The target is ClpS from Nitrobacter, an adapter protein that delivers substrates to the ATP-dependent Clp protease.

Target sequence: MSDIAVKPRTKAENKIERPRLYKVILHNDDFTPREFVVAVLMAEFNMTDGQAHKVMITADRLGSCVVGVFARDIAETKATRATDAGRSMGFPLLFTTEPEE

The site is a largely nonpolar surface formed by two helical stretches and their adjoining loops. The binder is a nanobody of 120 residues, numbered sequentially along the chain rather than by an antibody scheme.

Starting design: EVQLVESGGGLVQPGGSLRLSCTTSTSLFFIKNMGWYRQAPGKQRELVASITIGGTTDYADSMKGRFTISRDNARNTVFLEMNNLTTEDTAVYYCNADVLTPDLRFEDYWGQGTQVTVSS

In silico complex, binder last:
């Protein structure tokens, strides 16, 4: 173990790293103000105002909308923070995670 | 940066009424709790009334029945209606807000205060 040469990985060669990815999903509710949902999407998921409005409209129409795909720990952190922002304000705002296939 | 601007203070006779206003530079939908504190000369700052985003109100015991806090989301304004004022109500009244900032953290903001003087 004393003479291990460390070689940086190159883009082209020997290793494909495929992190397990998780969807973050916004669930529709009738009580969270629209401008609050937009603000959370912009702040936590780096959306533009237009992107956030489209997500909100999709969730309203279909019941839910995927807002991003991330590594597990990042997805769980973002969903928890976004949900907690709503909870702290008394809103039933809900973001969940699930594996991407 | 969030700004809170108080108005409506002034001189009033005992038994009179005043309406204080606090206007914010941000939507009230980002303010978890907002309210009024007062500080009389030589005394500590004390809660007068507060209102949550959900409309739940809290009043100091000595203010119940005389003071009413309310909010107008369209104008980004919280009001304090003060009735049956006495000389004991003379103080600087400060607006306070617990605001959700763009980085999803809560921060405390204060106005500069408005003087209420109850005197004959």

All structures and binding changes described here are computed, and none is confirmed by experiment.

In CDR1 of the starting design, S27 hydrogen-bonds to target E35, F29 lies against target P33 and E35, F30 against target F36 and A39, and K32 against target M89. In CDR2, I53 meets target M89 and F91. In CDR3, L100 touches target F36, L104 target A43 and E44, and F106 target S88 and M89. Every swap is made in the binder, on the running best, which at first is the starting design.

With S27G, binding to the target drops, per the model. Glycine lacks the hydroxyl with which S27 bonds to target E35, and it makes the backbone more flexible. Either effect could unsettle CDR1, but the variant has no reliable placement on the target from which to judge.

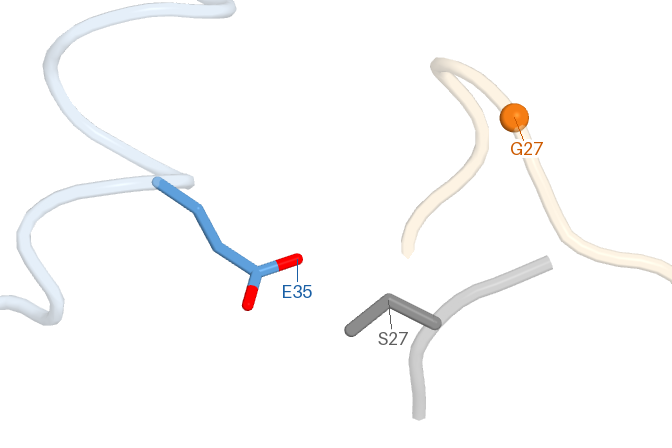
S27G near target E35, with the variant laid onto the earlier design's pose; in all close-ups the old side chain is gray, the new one orange and target residues blue. Here and below, any dashes link polar atoms that lie close in one sampled model; the description keeps to bonds found in a majority of the models.

In the S27Q/F29D/F30H variant, the binder's predicted hold on the target is weaker, and its position is uncertain. The swaps lengthen the hydrogen-bond partner of target E35, put a negative charge beside that same acidic residue, and place a more polar ring at target F36 and A39. Each is a plausible cost, and none is isolated.

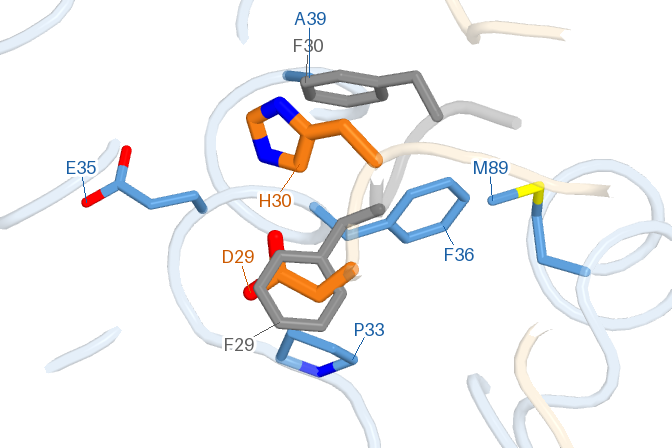
F29D and F30H with target P33, E35, F36, A39 and M89.

The F29Y/D58N/R105G change decreases the binder's predicted affinity and leaves its pose unresolved. Of the original residues, only F29 has steady target contacts, with P33 and E35. That makes the tyrosine a suspect, although removing the charges at binder positions 58 and 105 could act indirectly.

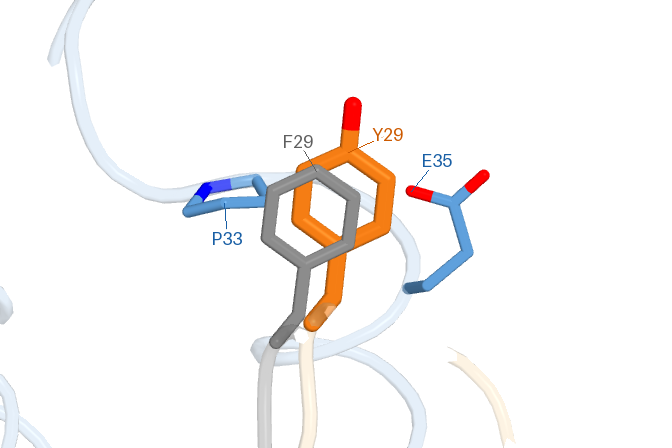
F29Y with target P33 and E35.

Relative to the running best, I53V makes the nanobody a better predicted binder. Valine is one carbon smaller than isoleucine, remains branched and nonpolar, and keeps the contacts with target M89 and F91. It may fit that patch more comfortably, though the unchanged contacts do not explain the gain. I53V is carried forward.

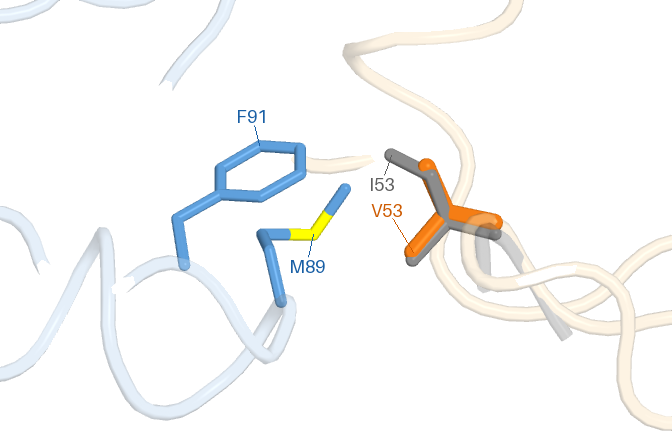
I53V with target M89 and F91.

In a word, the prediction for K32R is worse, and by a wide margin. Binder K32 rests against target M89, whereas the arginine variant cannot be placed with confidence. Both residues are positive, so charge alone is evidently not enough, and the broad guanidinium group may not fit where lysine does.

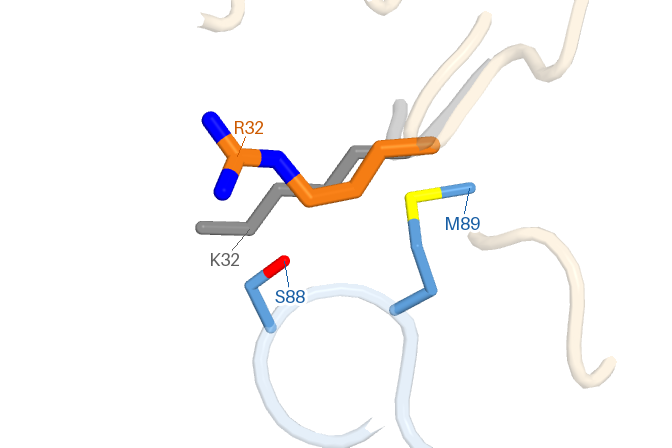
K32R near target S88 and M89, with the variant laid onto the earlier design's pose.

For F29Y on its own, predicted binding is down, and no dependable pose emerges. The swap only adds a hydroxyl to the ring that lies against target P33 and E35, which suggests that a polar tip is poorly accommodated there. It may also account for the earlier loss with F29Y/D58N/R105G.

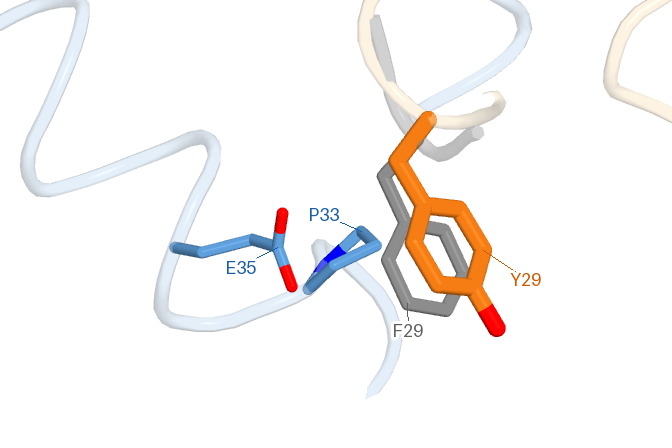
F29Y as a single swap, with target P33 and E35.

With K32F, modelled binding falls sharply. A nonpolar ring might seem a good partner for target M89, which the lysine touches, but the model finds no convincing arrangement for the complex. Together with K32R, this suggests a need for lysine's slender, flexible chain or its terminal amine.

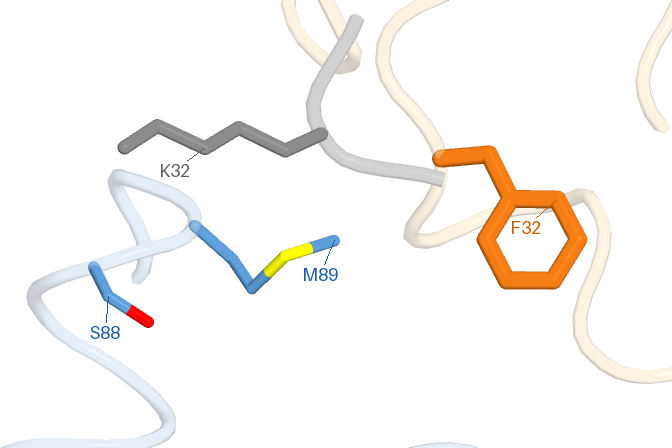
K32F near target S88 and M89, with the variant laid onto the earlier design's pose.

In the L100P variant, the computed hold on the target is much weaker, and the binding mode is ill defined. Proline removes the leucine side chain that reaches target F36. It also restricts the backbone and lacks an amide hydrogen, so it may distort CDR3 as well.

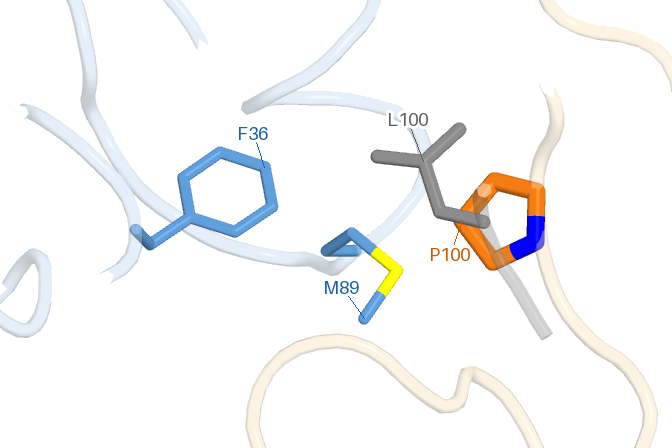
L100P near target F36 and M89, with the variant laid onto the earlier design's pose.

The L104F change greatly increases predicted affinity. In the running best, the leucine touches target A43 and A85. Phenylalanine keeps both and extends to target V40, E44 and R81, probably because the small alanines leave room between the helices that a broad ring fills better. Elsewhere, binder K32 gains a hydrogen bond to the backbone of target S88 and binder L100 reaches target M89, as though the whole interface seats more closely. L104F joins I53V in the running best.

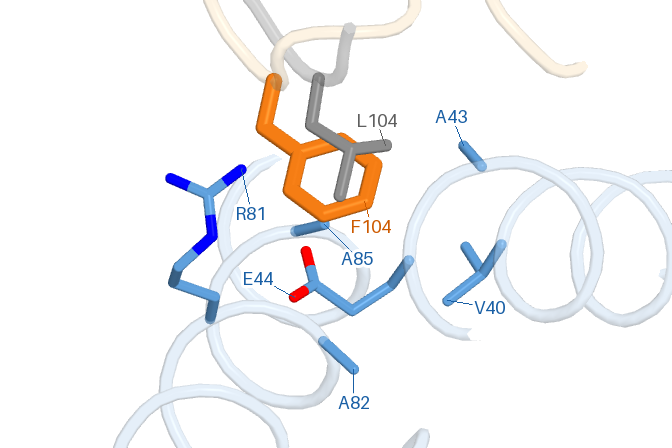
L104F with target V40, A43, E44, R81, A82 and A85.

Against the running best, M34I/T52N/F104L gives a far poorer predicted binder. Binder positions 34 and 52 have no lasting target contact before or after, while the restored leucine retains only target A43. Binder K32 loses both target S88 and M89, and binder L100 loses target M89. This largely mirrors the previous variant and points to the missing ring, although the other swaps may contribute.

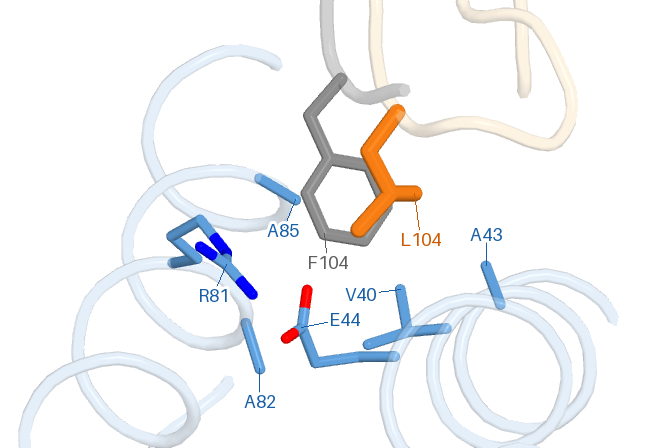
F104L with target V40, A43, E44, R81, A82 and A85.

The one-word summary of the prediction for G54K is worse. The glycine in CDR2 has no steady target contact, whereas the lysine lies against target G90 and hydrogen-bonds to its backbone. The added contacts do not explain the loss. Giving up glycine's backbone freedom may cost more than they return.

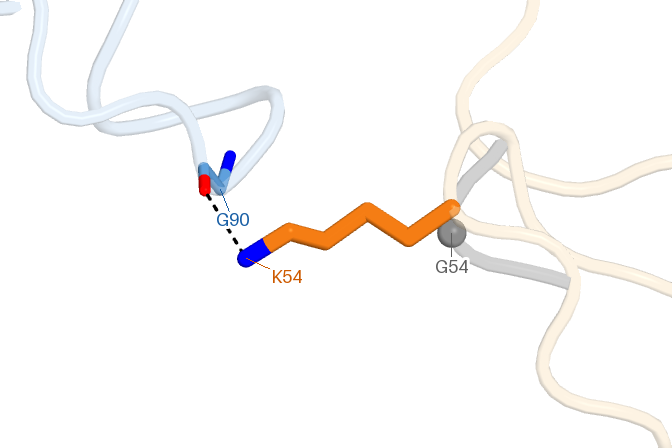
G54K with target G90.

For S27T/F104R/F106W, computed binding is far down, with no trustworthy pose. Threonine adds a methyl group to the partner of target E35, arginine brings a positive charge to the mostly nonpolar patch beside target R81, and tryptophan enlarges the ring at target S88 and M89. Losing F104 is a likely cost, but the effects cannot be separated.

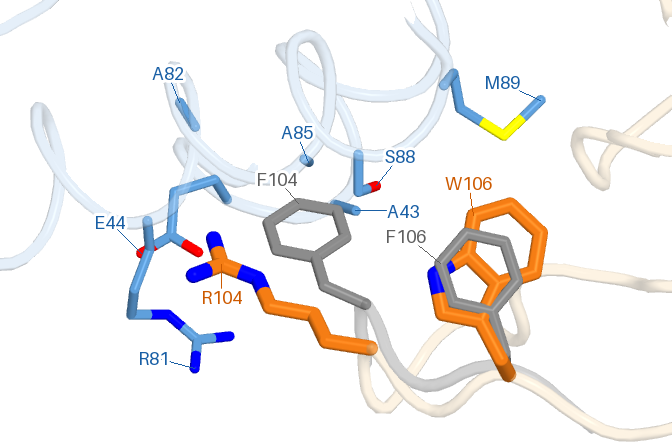
F104R and F106W near target A43, E44, R81, A82, A85, S88 and M89, with the variant laid onto the earlier design's pose.

With F30L/G54K/R105E, binding rises, per the model. Leucine keeps the phenylalanine's contacts with target F36 and A39, so an aromatic ring appears unnecessary there. Binder K54 again lies against target G90 and bonds to its backbone, and now also touches target F91. Binder position 105 reverses its charge but still makes no steady target contact. Since G54K alone is unfavorable, the gain presumably depends on one or both companion swaps, or on the combination. All three are carried forward.

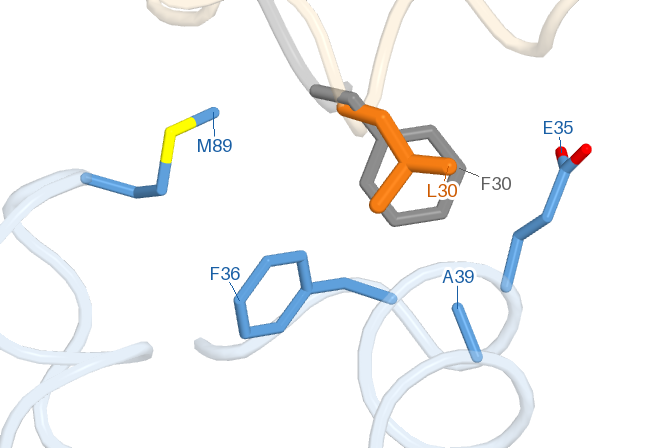
F30L with target E35, F36, A39 and M89.

In the D103T variant, the predicted hold on the target is essentially unchanged. Aspartate and threonine both only graze target R81, so the negative charge in this part of CDR3 seems to contribute little. The running best keeps D103.

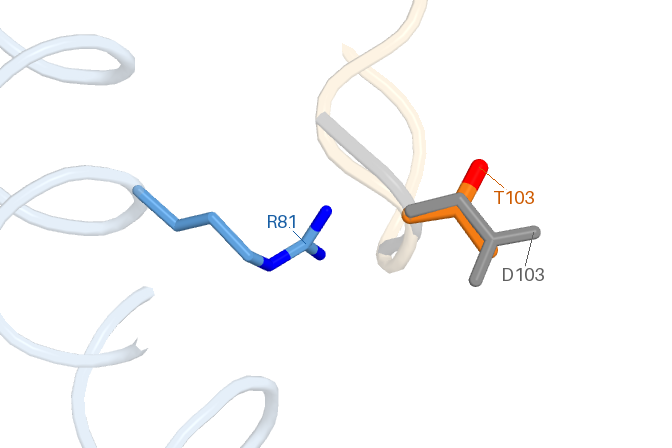
D103T with target R81.

The L30T/F104L/F106S change greatly decreases predicted affinity and leaves the binder's placement in doubt. It shrinks the side chains that cover target F36 and A39, the patch around target A43 and A85, and target S88 and M89. Less buried nonpolar surface is a reasonable explanation, though each swap's share is unknown.

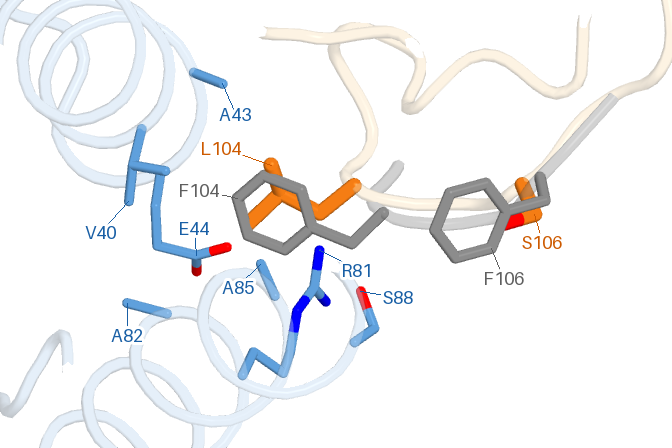
F104L and F106S with target V40, A43, E44, R81, A82, A85 and S88.

Relative to the running best, I31V/L100D/F106W yields a much poorer predicted binder, without a settled pose. Binder I31 only brushes target M89, but L100 sits against target F36 and M89, where an aspartate would probably be costly to bury. Tryptophan may also crowd target S88 and M89. No single swap can be assigned the loss.

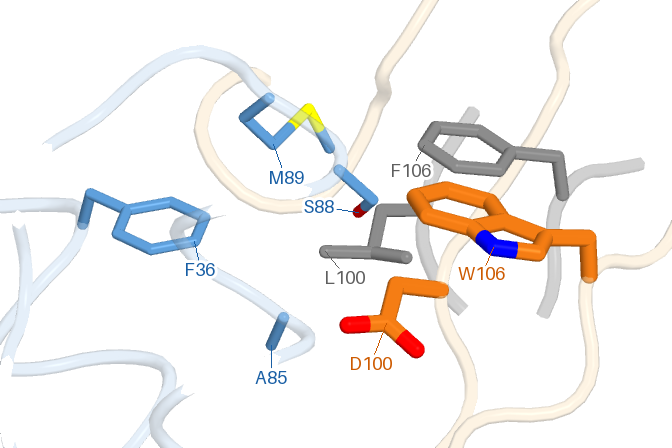
L100D and F106W with target F36, A85, S88 and M89.

Put briefly, the prediction for K32T is much worse, and the complex is poorly defined. The lysine lies along target M89 and bonds to the backbone of target S88, and threonine is probably too short to do the same. With arginine and phenylalanine also strongly disfavored, the position seems to need lysine's particular combination of reach, slimness and an amine tip.

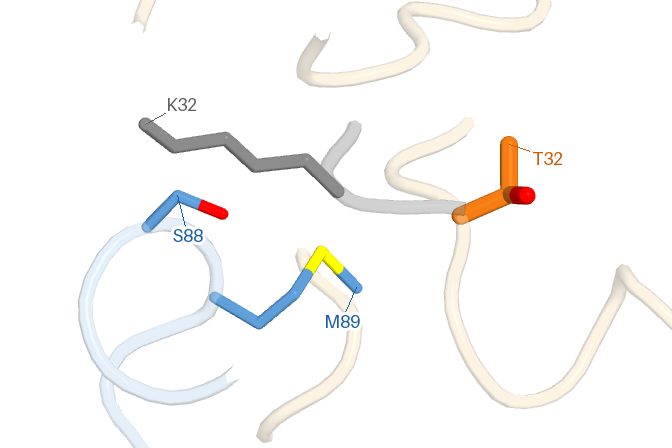
K32T near target S88 and M89, with the variant laid onto the earlier design's pose.

The best design overall carries F30L/I53V/G54K/L104F/R105E. It is predicted to bind far better than the starting design, and its interface is modelled with confidence.

Final design: EVQLVESGGGLVQPGGSLRLSCTTSTSLFLIKNMGWYRQAPGKQRELVASITVKGTTDYADSMKGRFTISRDNARNTVFLEMNNLTTEDTAVYYCNADVLTPDFEFEDYWGQGTQVTVSS

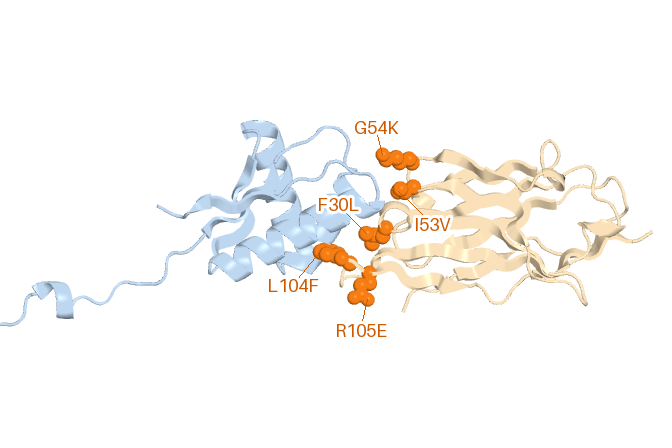
The whole final complex, with the target pale blue, the binder pale orange and the side chains that differ from the start as orange spheres.

For this target, the predictions favor close nonpolar coverage supported by a few hydrogen bonds. The clearest gain comes from phenylalanine at binder position 104, spanning target V40, A43, E44, R81 and A85. Target F36 and M89 form a shared platform for binder L30, V53, L100 and F106, where valine is preferred to isoleucine at 53 and leucine serves at 30. In CDR1, the predictions favor lysine at 32 for target M89 and the S88 backbone, serine at 27 for target E35, and phenylalanine at 29 against target P33 and E35. Lysine at 54 reaches the target's G90 and F91 loop but is supported only alongside F30L/R105E, while position 103 tolerates aspartate or threonine.

The predictions disfavor glycine at binder position 27, tyrosine at 29, proline at 100, leucine at 104 and every tested replacement of K32. Evidence from combined swaps argues, less firmly, against polar or charged side chains at 29, 30, 100, 104 and 106, and against tryptophan at 106.